# Side-chain replacements in a nanobody designed against Neisseria RodA

The target was the rod shape-determining protein RodA from Neisseria.

Target sequence: MKITENHLAEATSFFSSSQGILQIGEQTYSEPICWQDGKISIVPQATIGELNEQIFISAIEAAENHPEVIIIGTGAKQQFMHPKIAAALSTYGVGLECMNTASACRTLVLLQGEGRSTWAWLWP

Starting nanobody, numbered sequentially along the chain: QVQLQESGGGLVQAGGSLRVSCAASGRTSDLYLMAWFRQAPGKEREFLAAMSRRGGTLYGDSVRGRFTISRDYAKNSVDLQLDGLRPEDTAVYYCAASSRLAASFSEEDYDYWGQGTQVTVSS

Co-folded model of the target and the binder:
Amino acid sequence: MKITENHLAEATSFFSSSQGILQIGEQTYSEPICWQDGKISIVPQATIGELNEQIFISAIEAAENHPEVIIIGTGAKQQFMHPKIAAALSTYGVGLECMNTASACRTLVLLQGEGRSTWAWLWP
Amino acid sequence: QVQLQESGGGLVQAGGSLRVSCAASGRTSDLYLMAWFRQAPGKEREFLAAMSRRGGTLYGDSVRGRFTISRDYAKNSVDLQLDGLRPEDTAVYYCAASSRLAASFSEEDYDYWGQGTQVTVSS
Repeated sequence: MKITENHLAEATSFFSSSQGILQIGEQTYSEPICWQDGKISIVPQATIGELNEQIFISAIEAAENHPEVIIIGTGAKQQFMHPKIAAALSTYGVGLECMNTASACRTLVLLQGEGRSTWAWLWP
Repeated sequence: QVQLQESGGGLVQAGGSLRVSCAASGRTSDLYLMAWFRQAPGKEREFLAAMSRRGGTLYGDSVRGRFTISRDYAKNSVDLQLDGLRPEDTAVYYCAASSRLAASFSEEDYDYWGQGTQVTVSS
């Protein structure tokens, strides 16, 4: 009998975002970060409003493999991104989902249990 | 157009176990996430666990280590194994489903709900 919890044992655990602090594994971040299948980098855009489709397209074109989905954690409150960004990503076969950062962290845990290639931009 | 039916509830002594099952019927091809919630009298619905169509899982903090979500491929159901039951676990247990990718603890994000199955834990 296979239990799906075995997949989660191999994934990096995301803890909930709280009061401007993001926890990924043992590390904490108070600045926006990008997650690309385990690789973490700092995001220079201080707000969601600074994003455009070229930021994501450039990351996709620089990578050897496309993610199946990009998750955006918009901070304590859910914010919306311009629909043109999702439209542009869909031409690469990449899904885009926006939600508050706590929900994004929970979604990333679930997606890693699936074994999906997933990228995320998270604002604490 | 999607119907969710829970089963497996009942009366059990403290320390005992139950397995509740959720069968989905109708237009189920669009469903992505199935979840279990519970609601005790006078309380808000509480998220327990969720499973995606691709086998990802998520658990609420209050039931970590005691409850296990799984898929029964023979019955085509999403089940929740309830172990170490206590009187405070007494509640109506609800199955919920969503076609969206957002893994949420909030009942507002689930589009379909079952009627619920009663679990009663006697001391």

All structures and effects described here were computed, and no binding was measured.

(1) Y32→H/A103→L was expected to reduce affinity relative to the starting design, the initial baseline. In CDR1, Y32 had packed against target L110 and E114 and hydrogen-bonded to E114 and R116. In CDR3, A103 had rested on target T107 and L110, with a backbone hydrogen bond to T107. Histidine has less reach than tyrosine and leucine needs more room than alanine, but the variant could not be placed reliably, leaving the cause open.

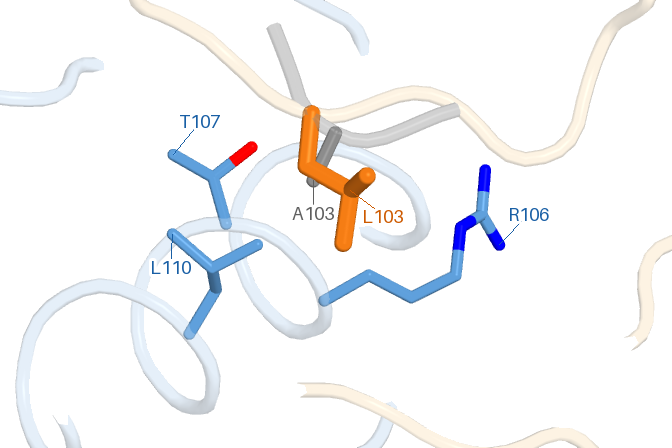
A103→L near target R106, T107 and L110, with the old side chain in gray, the new one in orange and target residues in blue. Dashes in these pictures mark polar contacts in a single prediction; only those that persist from model to model count as bonds in the text.

(2) R54→Q/G56→N, both in CDR2, lowered the expected affinity. R54 had formed a salt bridge with target loop residue E68 and packed against E114 and R116, while G56 only grazed the target helix. No dependable pose emerged. Neutral glutamine cannot form a salt bridge, although added bulk at position 56 may also have mattered.

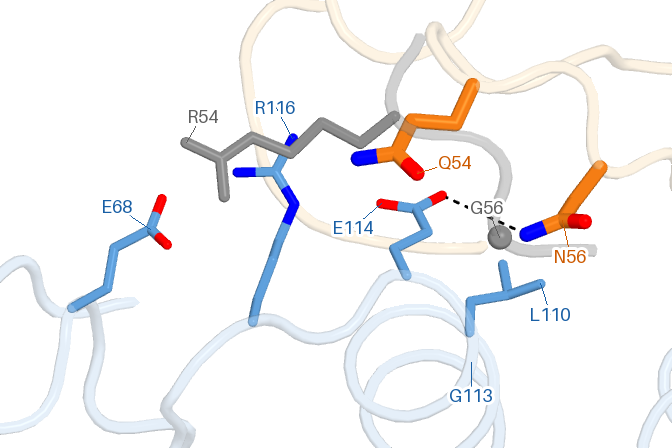
R54→Q/G56→N near target E68, L110, G113, E114 and R116.

(3) A loss of affinity was predicted for L101→P. This CDR3 leucine had lain against target V69 and E97, and the variant had no well-defined pose. Proline offers less reach and constrains the backbone, either of which could have disturbed the loop.

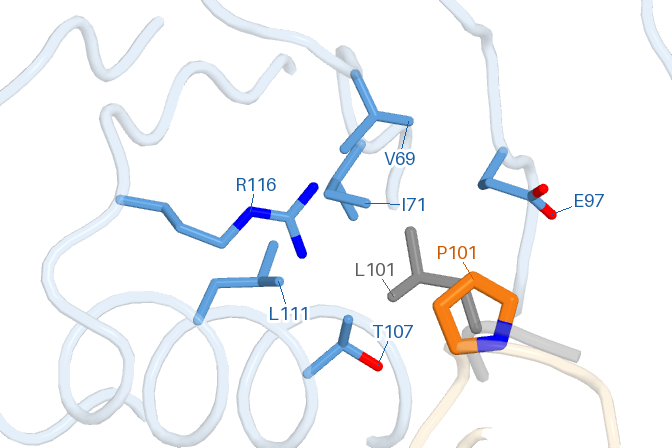
L101→P near target V69, E97 and L111.

(4) S52→T/R54→K was expected to weaken binding. In CDR2, S52 had packed on target L110 and hydrogen-bonded to E114. Although the replacements preserved a hydroxyl and a positive charge, the binder's position became uncertain. Threonine's extra methyl or lysine's shorter reach toward target E68 might have been responsible.

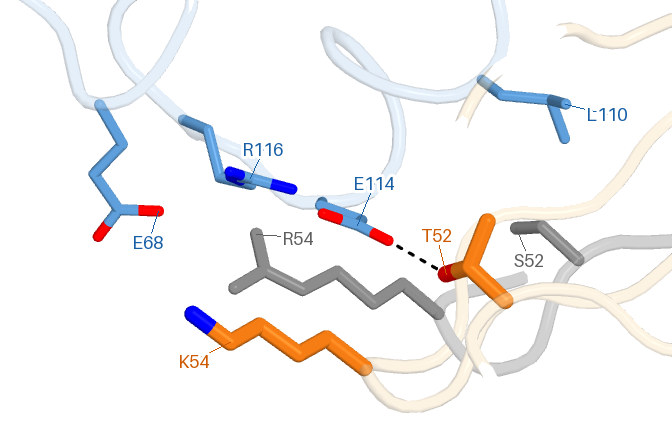
S52→T/R54→K near target E68, L110, E114 and R116.

(5) With S52→W, expected affinity fell and no reliable complex was obtained. A large indole replaced the hydroxyl that had bonded to target E114, probably exceeding the space beside the helix.

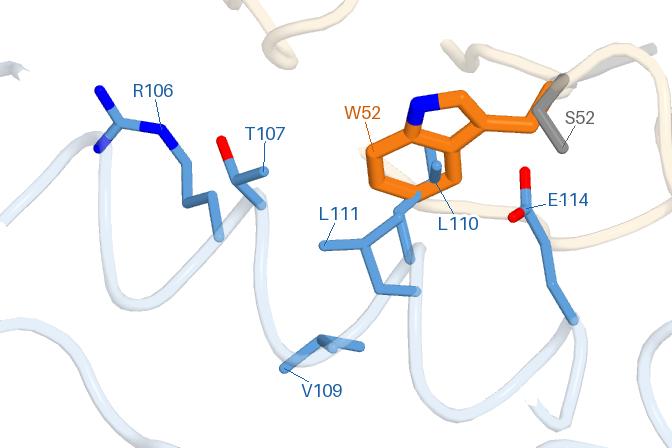
S52→W near target L110 and E114, with the variant superimposed on the baseline pose.

(6) R54→V/L101→M was also predicted to reduce affinity. Valine could not reproduce the salt bridge to target E68, and methionine put a more flexible chain where leucine had met target V69 and E97. The pose was unresolved, and neither replacement could be singled out.

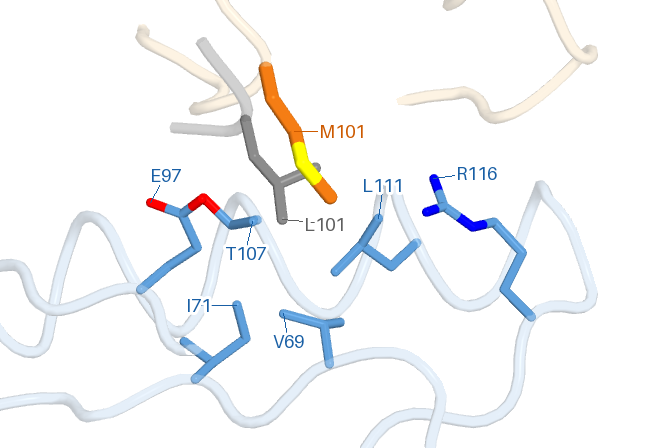
L101→M near target V69, E97 and L111.

(7) A103→V was expected to enhance affinity and became the baseline. Valine kept the backbone hydrogen bond to target T107 and the packing on L110, though it no longer packed on T107. A compact, branched hydrophobic group may suit this helix face, but the contacts alone did not explain the gain.

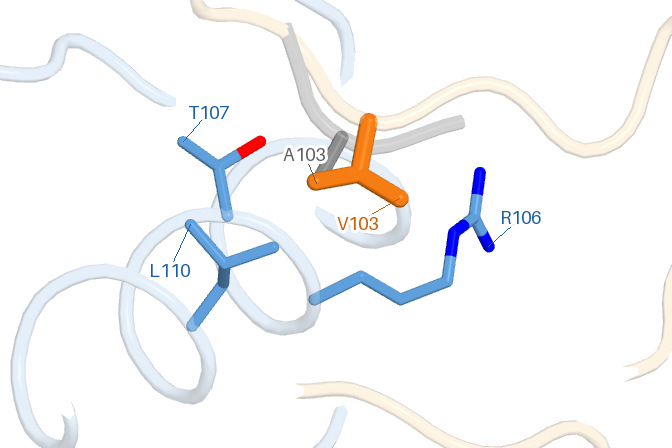
A103→V near target R106, T107 and L110.

(8) F105→E left the expected affinity essentially unchanged and was not retained. Like the CDR3 phenylalanine, glutamate packed against target R106, and it formed no salt bridge despite its opposite charge. An aromatic ring therefore appeared dispensable here.

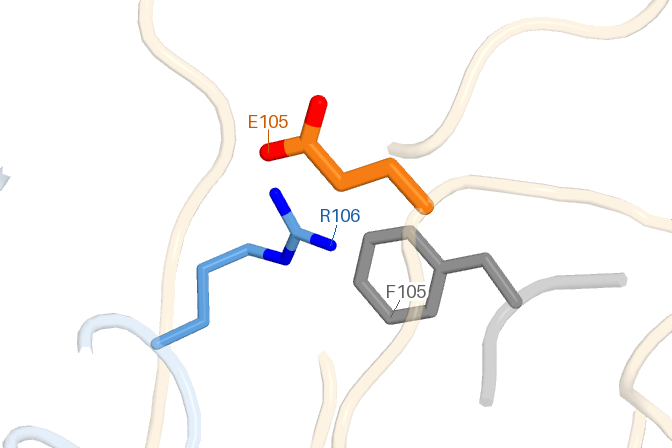
F105→E beside target R106.

(9) A large gain in affinity was predicted for A102→I/S106→D, which became the baseline. In CDR3, I102 kept alanine's contact with target M99 and also reached target S103. D106 brushed target N100, where serine had made no consistent contact. The pose shifted, so that binder R100 gained a salt bridge to target E97 and a hydrogen bond to the backbone of C98, while binder L58 gained packing on target L110. In exchange, Y32 lost both hydrogen bonds and S52 lost its packing on L110. Better anchoring to the target's E97–M99 strand plausibly outweighed these losses, though neither replacement was tested alone.

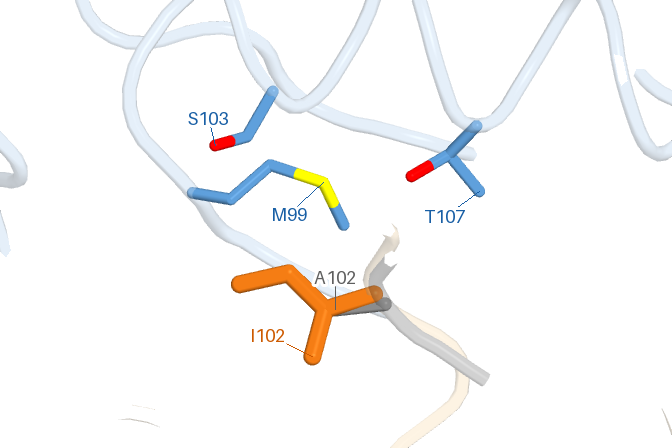
A102→I near target M99, S103 and T107.

(10) G56→S/S104→N was expected to reduce affinity sharply. Both positions had only skimmed the target helix, G56 at L110 and E114, and CDR3 residue S104 at S103 and R106. The variant had no trustworthy pose. Such light contacts did not account for the loss, although larger residues might have crowded the helix or altered the loops.

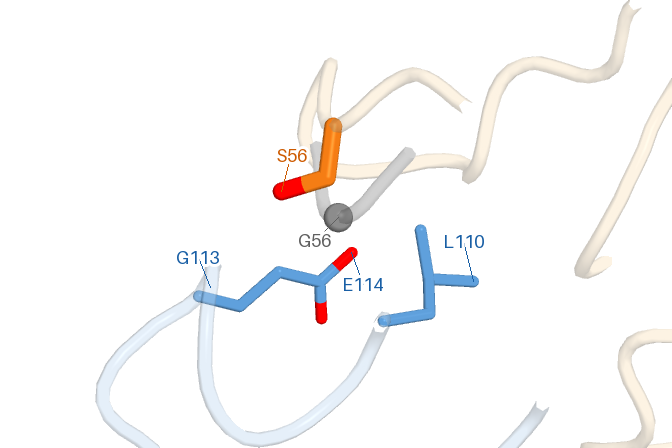
G56→S near target L110, G113 and E114.

(11) For L58→K/L101→F, the predicted affinity dropped steeply. In CDR2, L58 had packed on target R106, V109 and L110, while L101 now lay against target L111. No stable placement was found. Lysine would bring positive charge to a largely nonpolar patch beside an arginine, and phenylalanine may have been too bulky.

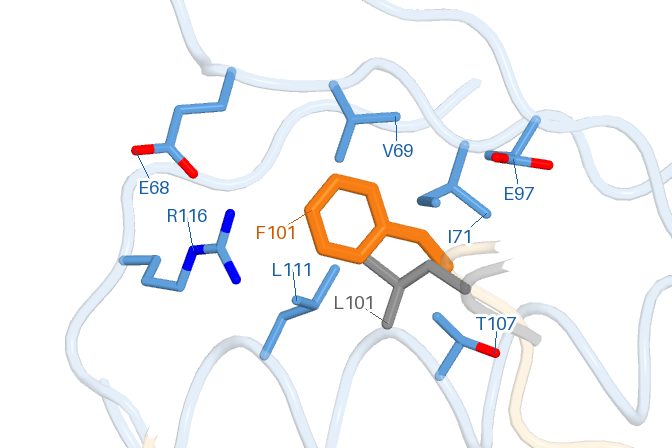
L101→F near target V69, E97 and L111.

(12) L58→F greatly reduced the expected affinity. The binder adopted a different pose, with phenylalanine against target I42 instead of leucine's partners R106, V109 and L110. Hydrophobicity alone thus seemed insufficient, and the patch probably suited leucine's size and shape.

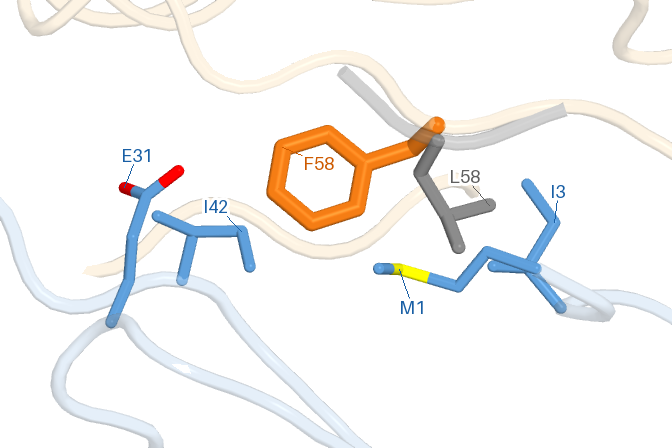
L58→F near target M1, I3, E31 and I42, with the baseline binder superimposed on the variant's pose.

(13) S104→G/F105→P was predicted to weaken binding severely. Serine had lightly touched target S103 and R106, phenylalanine had packed on R106, and the variant could not be positioned with confidence. Since glutamate had been tolerated at 105 on an earlier baseline, an altered CDR3 backbone seemed a likelier cause than loss of the ring.

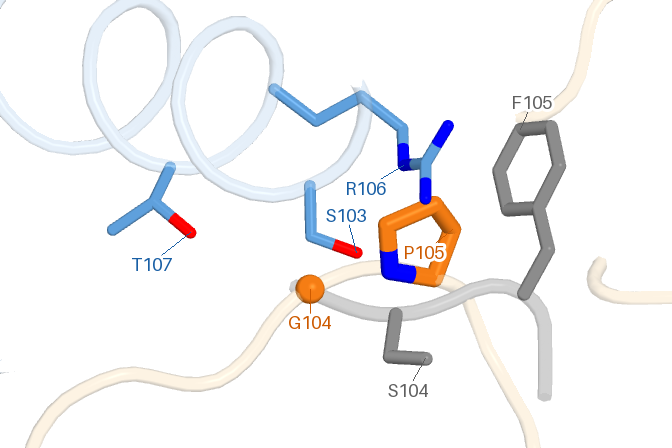
S104→G/F105→P near target S103, R106 and T107, with the variant superimposed on the baseline pose.

(14) Expected affinity was much lower with G56→E. Glutamate packed on target L110, G113 and E114, where glycine had made only glancing contact, and S52 regained its packing on L110. However, binder R54 lost its salt bridge to E68 and its packing on R116, and L58 came away from L110. An acidic side chain beside target E114 apparently cost its neighbors more than it contributed.

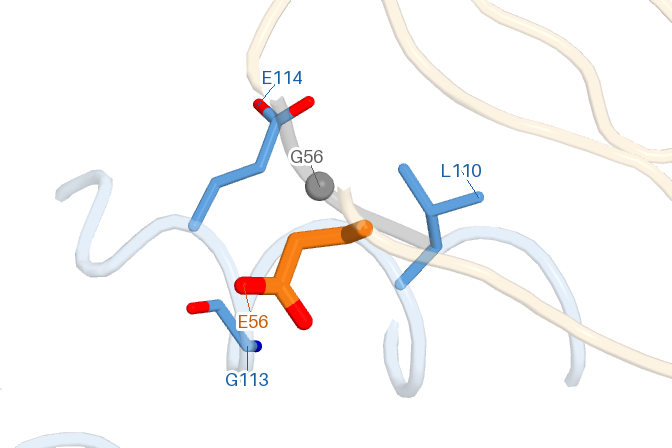
G56→E near target L110, G113 and E114.

(15) R54→K/T57→I was expected to reduce affinity. Lysine still packed on target E114 and remained near the like-charged R116, but lost the E68 salt bridge and the packing on R116. In CDR2, I57 grazed target L110 as threonine had, while L58 lost its packing there. The result suggested that positive charge alone could not substitute for arginine, although position 57 may have contributed.

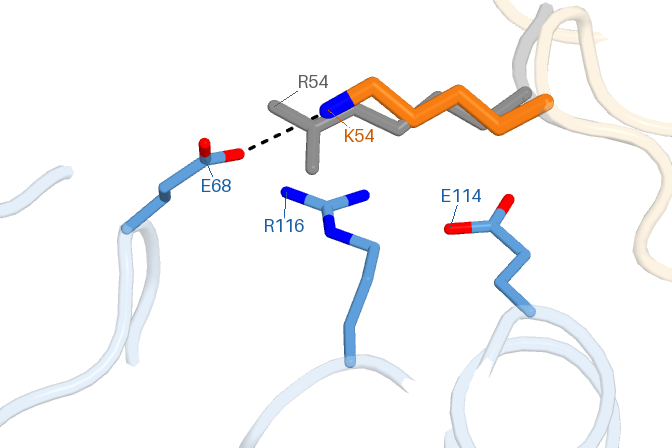
R54→K near target E68, E114 and R116.

(16) L31→I/S99→L enhanced the expected affinity and was carried forward as the baseline. Neither position, in CDR1 and CDR3 respectively, contacted the target consistently before or after replacement. The contacts therefore offered no explanation, though an indirect effect on loop shape was possible.

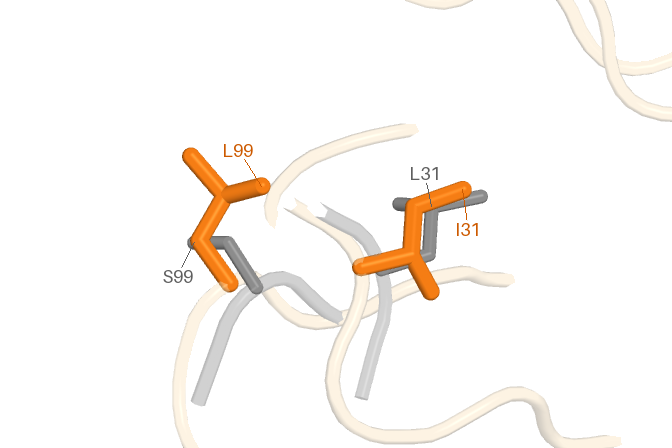
L31→I/S99→L, with no target residue close enough to be drawn.

(17) A major loss of affinity was predicted for V103→E. In the baseline, valine packed on target R106, T107 and L110 and made backbone hydrogen bonds to the first two. Glutamate instead made a backbone hydrogen bond to target S103 and lay near the like-charged E97 in a shifted pose. Binder L33 gained packing on target L110, but L58 lost it, and R100 lost both links to the strand. Charge at this position probably disrupted the fit to helix and strand together.

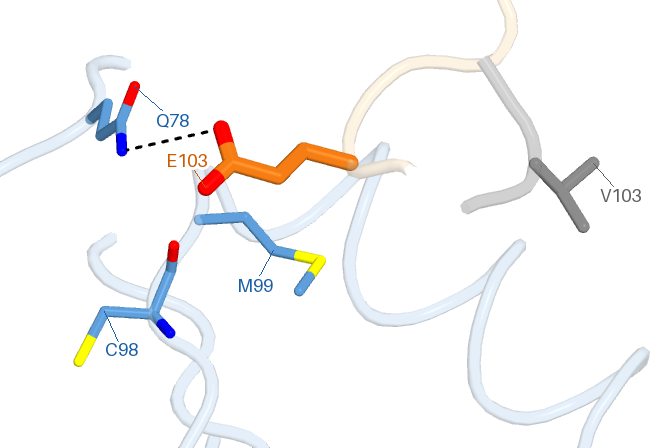
V103→E near target Q78, C98 and M99, with the baseline binder superimposed on the variant's pose.

(18) S52→N was expected to reduce affinity substantially. Asparagine kept the hydrogen bond to target E114 and added packing on L110, so the contacts did not explain the loss. Together with the threonine and tryptophan variants, it suggested little tolerance for anything larger than serine.

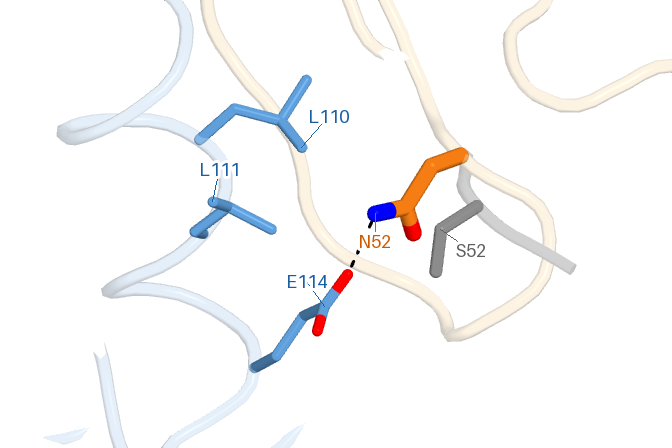
S52→N near target L110, L111 and E114.

The best design was variant 16, which carried L31→I/S99→L/A102→I/A103→V/S106→D. Its interface was modelled with confidence, and its expected affinity was far above that of the starting design.

Final sequence: QVQLQESGGGLVQAGGSLRVSCAASGRTSDIYLMAWFRQAPGKEREFLAAMSRRGGTLYGDSVRGRFTISRDYAKNSVDLQLDGLRPEDTAVYYCAASLRLIVSFDEEDYDYWGQGTQVTVSS

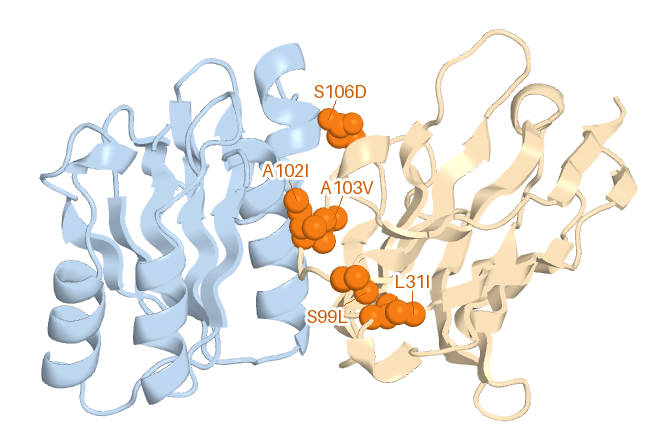
The final complex, with the target in pale blue, the binder in pale orange and side chains that differ from the start as orange spheres.

For this target, the predictions favored a binder that covered the S103–E114 helix with aliphatic side chains and added polar anchors on either side. On the helix, binder L58 packed on R106, V109 and L110, binder V103 on R106, T107 and L110, and binder L101 on L111 as well as strand residue E97. Binder I102 spanned target M99 and S103. The anchors were an arginine at binder position 54 for target E68, another at 100 for target E97 and the C98 backbone, and a small serine at 52 for target E114. Binder position 105 accepted either phenylalanine or glutamate against target R106.

The predictions disfavored larger residues at binder positions 52 and 56, an aromatic ring at 58, proline at 101 and negative charge at 103. Every variant that replaced R54 or altered S104 also lost predicted affinity, although each carried a second replacement. Added contacts at one residue were no guarantee of a predicted gain, and the favored designs preserved the R54 salt bridge and the packing of L58 on the helix.